Q: What is the target, and where does the binder sit?

A: It is YhcF, a GntR-family DNA-binding transcriptional regulator from Bacteroidota, possibly just one domain of it. The site is a mostly helical surface with adjoining loops. These minibinders have not been made or tested, and all structures and binding effects are predictions.

Q: The target sequence is MDFSEHKNIFLQIRDWLVDQILTGKLSHGDKIPSVRELAADIEVNRNTVMRSYALMEEEGILENKRGIGFFVSLDAKSKLLDIQRKEFFAETLPPILHQIQVLHLNSKDLESLLAVIHSNDNNNEKEQ

The starting binder, our first template, is SKEIKRLIEDIKDAERWRGILEYKKKDLGGEYSPEENEWIDEALAEVNKELAELIKQLKEALQ

Predicted complex (target, then binder):
């Protein structure tokens, strides 16, 4: 695992685990490595790994079974999608809307964005 | 600014982590292994140091 210098290491560990859950490498009920095992494997401080696991437990993505270990929660994937949607609307979209307004971008300028949205609309309807 | 927003978010995250550690230490005084209790004390020292540094950086950025 390679870490970026511009982002907190415990958040990068979280992102790595999130990717494994969203891609299906980790499924509901799977046991994830212990804090000690992962810390040794990726050569990071135990407290950093524990901080990442604690954040994900608070988010409802991981479940701590005392004396046994950490496990992927039943609804981890759906909760992750909800979290990503909330972050998109709260943090990602507003500065984009501001730039669209400042630069006076119109639908012709944003054809690629509209194409993605229209594709999603067709898929979500699932007519056929 | 972008730097001030990042410092505020880092402070919030660090305070959240400290709160979790304090709860675990207070609530579970004999339910964790001795090694886990030791990690909690070490983690508390680290996050208090982190918070002091982040607050210092925030104060400097606001000048």
């Amino acid at each position: 695992m390679d870490f970026s210098e511009h982002k907190n290491i415990f958040l990068q560990i979280r992102d790595w685990l999130v990717d494994q859950i969203l891609t299906g490498k980790l499924s509901h009920g799977d046991k994830i490595p212990s804090v000690r095992e992962l810390a040794a494997d990726i050569e990071v401080n135990r407290n950093t790994v524990m901080r990442s696991y604690a954040l994900m437990e608070e988010e409802g993505i991981l479940e701590n079974k005392r004396g046994i270990g950490f496990f992927v929660s039943l609804d981890a994937k759906s909760k992750l999608l909800d979290i990503q949607r909330k972050e998109f609307f709260a943090e990602t979209l507003p500065p984009i809307l501001h730039q669209i307004q400042v630069l006076h971008l119109n639908s012709k300028d944003l054809e690629s964005l509209l194409a993605v949205i229209h594709s999603n609309d067709n898929n979500n309807e699932k007519e056929q | 600014s972008k730097e001030i927003k990042r410092l505020i978010e880092d402070i919030k995250d660090a305070e959240r982590w400290r709160g979790i550690l304090e709860y675990k230490k207070k609530d579970l005084g004999g339910e964790y292994s001795p090694e886990e209790n030791e990690w909690i004390d070490e983690a508390l020292a680290e996050v208090n140091k982190e918070l002091a540094e982040l607050i210092k950086q925030l104060k400097e950025a606001l000048q």

What happens with the binder substitutions E9P and D13G?

A: Both lie in helix 1, where E9 has no steady target contact and D13 packs against the target's F10. Computed binding goes down, with no reliable pose. Proline and glycine both tend to destabilize helices, a plausible cause, though their effects can't be separated.

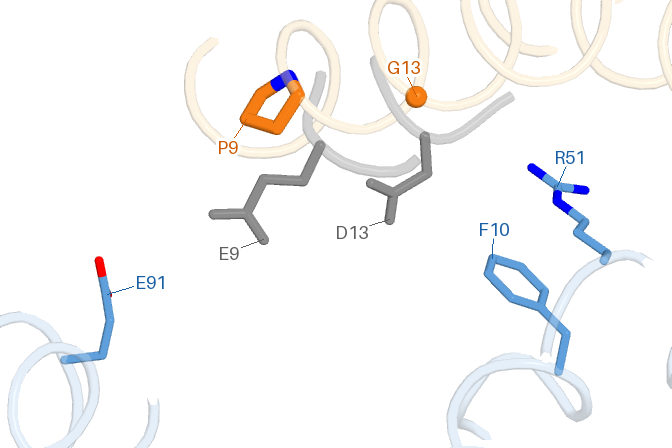
E9P and D13G near target F10, R51 and E91, with old side chains gray, new ones orange and target residues blue. Each close-up shows one of several predicted models, with close polar atoms joined by dashes; the text counts only contacts that most of the models share.

Q: What about W39Y, in helix 2?

A: W39 rests on the target's M50. Computed binding is essentially unchanged, so the template stays. Tyrosine touches M50 and also R46, suggesting that either aromatic ring can cover this patch.

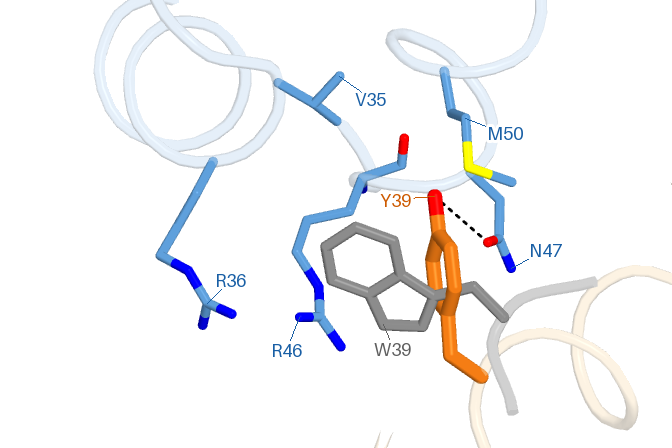
W39Y beside target R46, N47 and M50.

Q: And D13W with W39K?

A: The original residues contact the target's F10 and M50, respectively. The predicted effect is negative, and the binder's placement becomes uncertain. Tryptophan may crowd position 13, or lysine may cover the greasy methionine poorly.

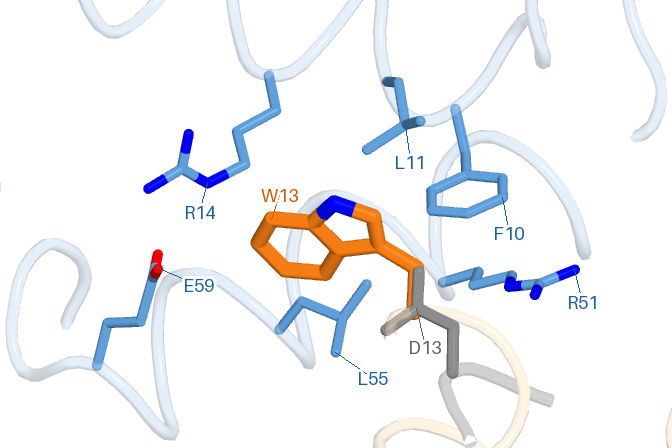
D13W near target F10, L11 and R51.

Q: How does E50S fare?

A: E50, in helix 2, forms a salt bridge with the target's R51. The substitution is computed to be unfavorable, leaving no dependable pose. Short, neutral serine presumably cannot replace that charge pairing.

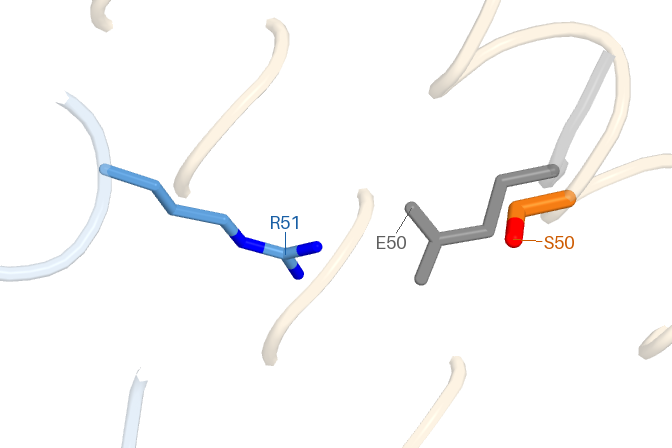
E50S opposite target R51.

Q: What does W17Y do?

A: W17, in helix 1, lies against the target's M50, R51 and A54. Computed binding goes up, and this candidate becomes the template. Tyrosine keeps R51 and A54 but leaves M50.

Elsewhere, binder R16 shifts its packing from E58 to L55, I20 meets E58, K24 forms a salt bridge with E57, and A43 eases away from N47. The smaller ring may let helix 1 settle more closely along the target.

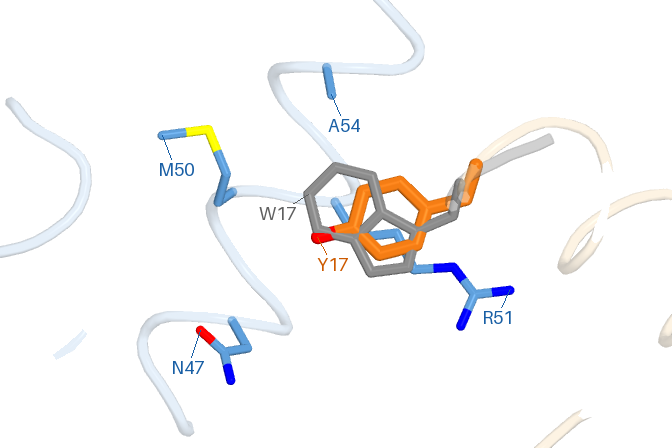
W17Y beside target M50, R51 and A54.

Q: What about D13A on this template?

A: D13 now only grazes the target's F10, L11 and R51. The predicted effect is negative. Alanine still brushes F10 and R51, so the contacts don't readily explain the drop.

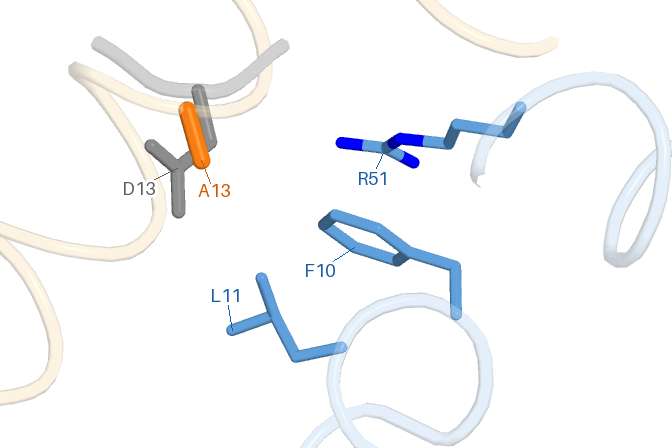
D13A near target F10, L11 and R51.

Q: And Y17H?

A: Y17 packs against the target's R51 and A54. Computed binding falls, and no pose can be trusted. Histidine's smaller, more polar ring probably covers that surface less well.

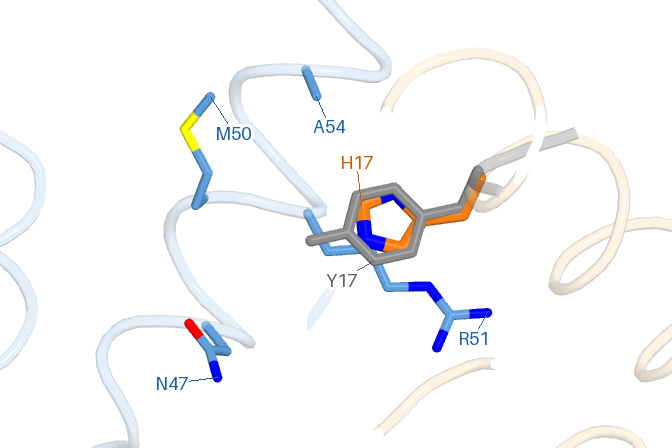
Y17H beside target R51 and A54.

Q: Suppose E31Q is combined with W39Y?

A: E31, in helix 1, has a backbone hydrogen bond with the target's R66, while W39 packs on N47 and M50 and hydrogen-bonds to N47. The predicted effect is neutral, and neither substitution is kept. Q31 retains the bond and adds packing on R66, while Y39 holds only M50. A backbone bond plausibly has little need of the side chain's charge.

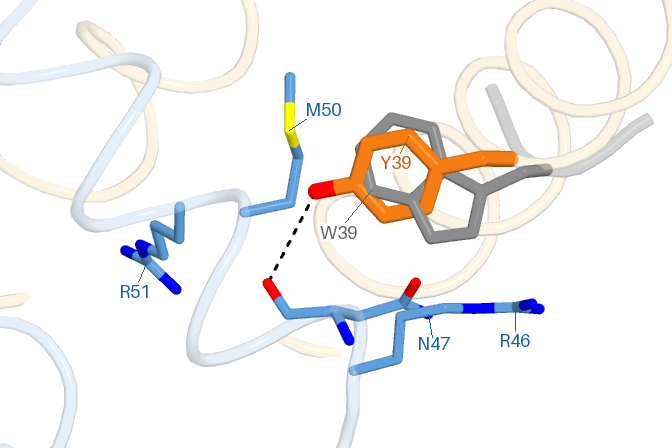
W39Y, from the pair with E31Q, near target N47 and M50.

Q: What happens with Y32F?

A: Y32, in the binder's loop, leans on the target's R66. Computed binding holds steady. Phenylalanine does the same, and binder W39 gains contact with R36. The hydroxyl at 32 appears dispensable.

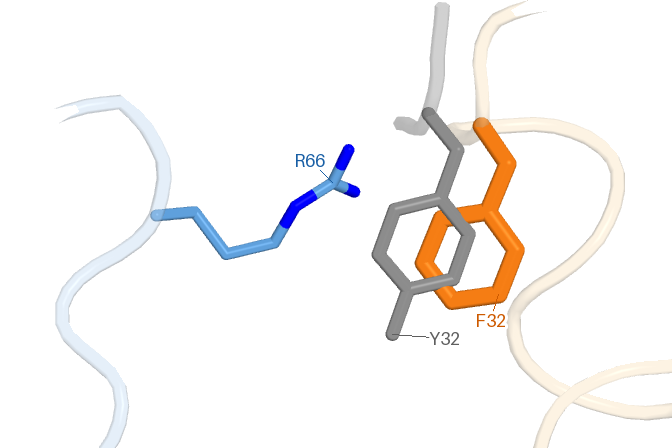
Y32F beside target R66.

Q: And Y32Q?

A: This replaces the ring resting on R66 with a polar amide. Predicted binding stays about level. Glutamine hardly reaches R66, which suggests that this packing contributes little.

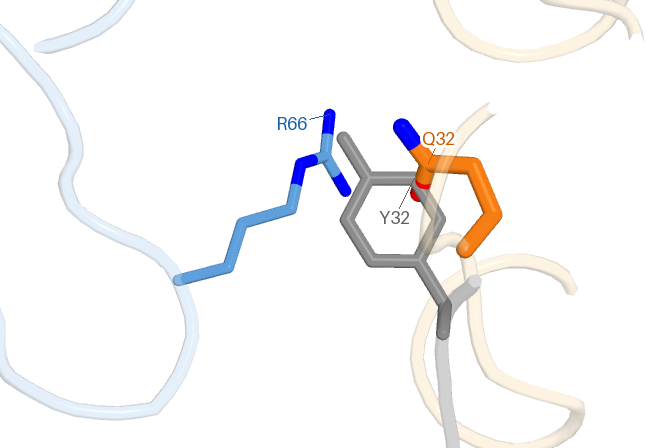
Y32Q beside target R66.

Q: What about W39Y together with A43L?

A: W39 contacts the target's N47 and M50, and A43, a turn along helix 2, only skims N47. The pair is computed to be strongly favorable and becomes the template. Y39 packs on R46 and M50 and hydrogen-bonds to N47, while L43 packs against N47. Binder D13 also settles onto F10, and E42 gains a hydrogen bond to N47.

Since W39Y made little difference earlier, leucine filling the space beside N47 is the likelier cause, though A43L is not seen alone.

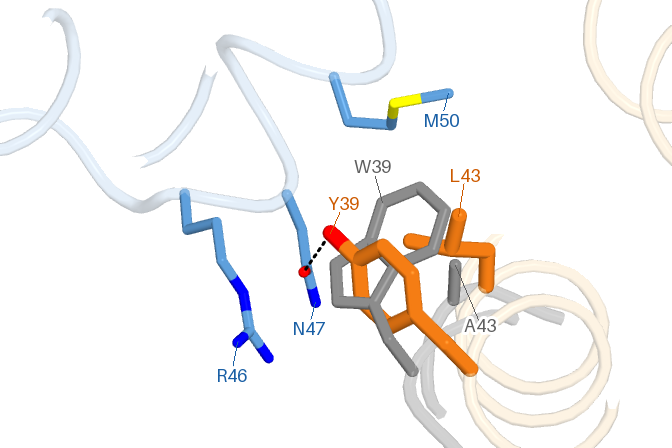
W39Y and A43L around target R46, N47 and M50.

Q: How does Y32A fare?

A: Y32 still lies against the target's R66. There is no appreciable change in computed binding, so the template stands. Alanine scarcely touches R66, and the binder loses D13's packing on F10 and R16's salt bridge with E59. Apparently the loop needs no large side chain here.

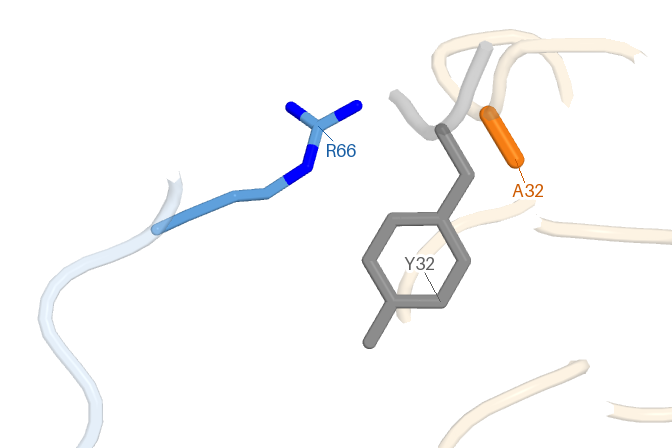
Y32A beside target R66.

Q: And E42L?

A: E42, in helix 2, hydrogen-bonds to the target's N47. The predicted effect is negligible. Leucine makes only glancing contact, so that bond seems expendable, perhaps because neighboring binder residues also engage N47.

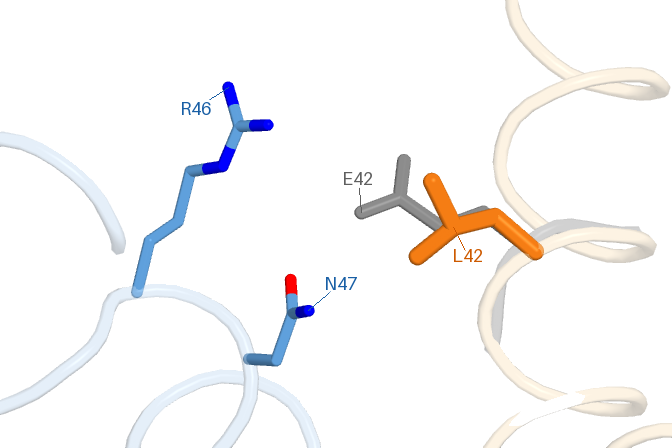
E42L near target R46 and N47.

Q: What about Y39W with E46Q?

A: Y39 covers the target's R46 and M50, and both Y39 and binder E46 hydrogen-bond to N47, which E46 also packs against. Computed binding is much the same, and the template is retained. Tryptophan keeps tyrosine's contacts and adds V35, while Q46 keeps only the hydrogen bond. Binder R16 loses its salt bridge with E59. Either ring again seems adequate at 39.

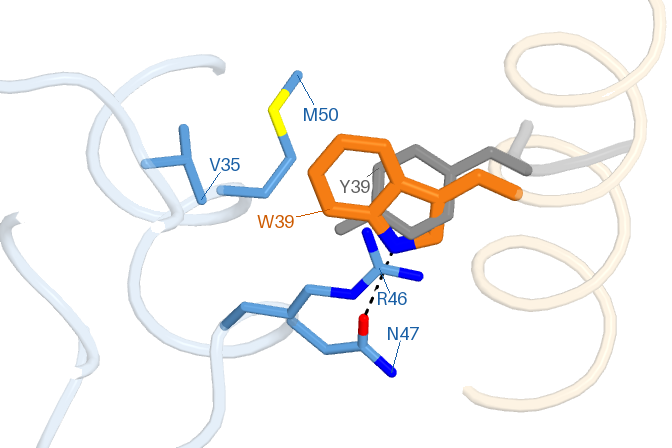
Y39W among target V35, R46, N47 and M50.

Q: What do E36F and L43E do together?

A: In helix 2, E36 forms a salt bridge with the target's R66 and L43 packs on N47. Computed binding goes down sharply, without a credible pose. Losing the charge pair, placing a carboxylate in a packed position, or both could be responsible.

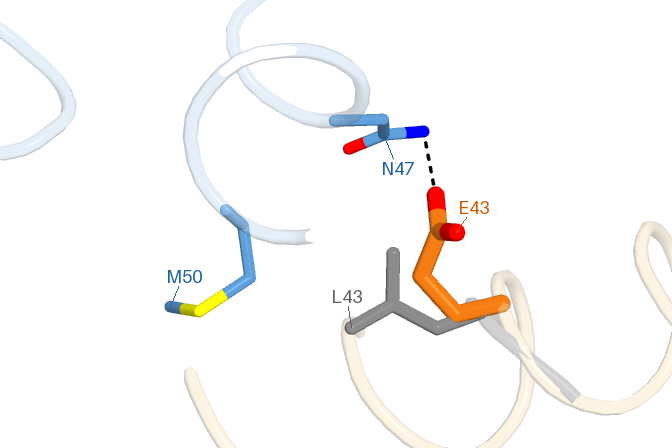
L43E, from the pair with E36F, near target N47 and M50.

Q: And Y17F with L43S?

A: Y17 sits against the target's R51 and A54, and L43 against N47. The predicted effect is strongly negative, and the binding arrangement is unresolved. Serine probably leaves a gap beside N47, but the missing hydroxyl at 17 could matter too.

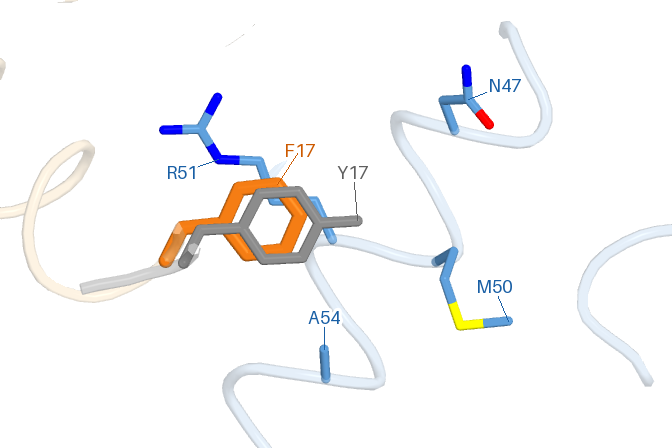
Y17F, from the pair with L43S, near target R51 and A54.

Q: Which candidate is best overall?

A: The one carrying W17Y, W39Y and A43L. Its computed binding is far above that of the starting design, and its interface is predicted with confidence.

Its sequence is SKEIKRLIEDIKDAERYRGILEYKKKDLGGEYSPEENEYIDELLAEVNKELAELIKQLKEALQ

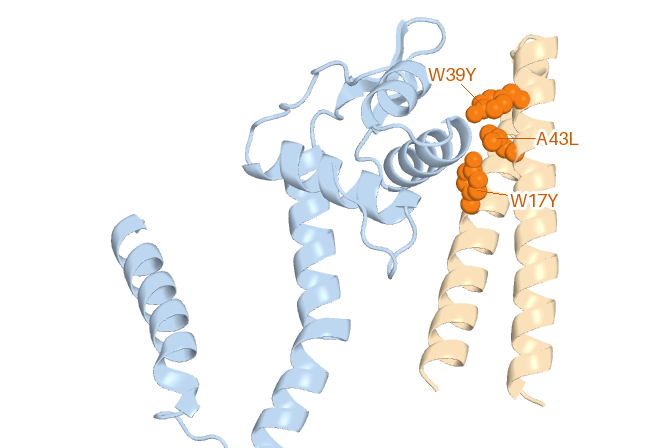
The final complex, with the target pale blue, the binder pale orange and side chains that differ from the start as orange spheres.

Q: What does this target want from a binder?

A: The predictions favor packing from both helices, bordered by acidic side chains facing the target's arginines. On helix 1, they prefer tyrosine at 17, against R51 and A54, to tryptophan or histidine, and aspartate at 13, near F10, to alanine. Binder R16 and K24 pair with the target's acidic E57 to E59 stretch, and I20 packs on A54 and E58, although these positions are never varied.

On helix 2, they favor tyrosine or tryptophan at 39 over M50, leucine at 43 against N47, and glutamate at 50 opposite R51. Glutamate at 36, opposite R66, is prudent to keep, though its role is not isolated. Binder positions 31, 32, 42 and 46 tolerate the substitutions tried.

The predictions argue against breaking the salt bridge with R51 or shrinking the side chain at 13. On the weaker evidence of paired substitutions, they also discourage helix breakers in helix 1, lysine at 39, and small polar or acidic residues at 43.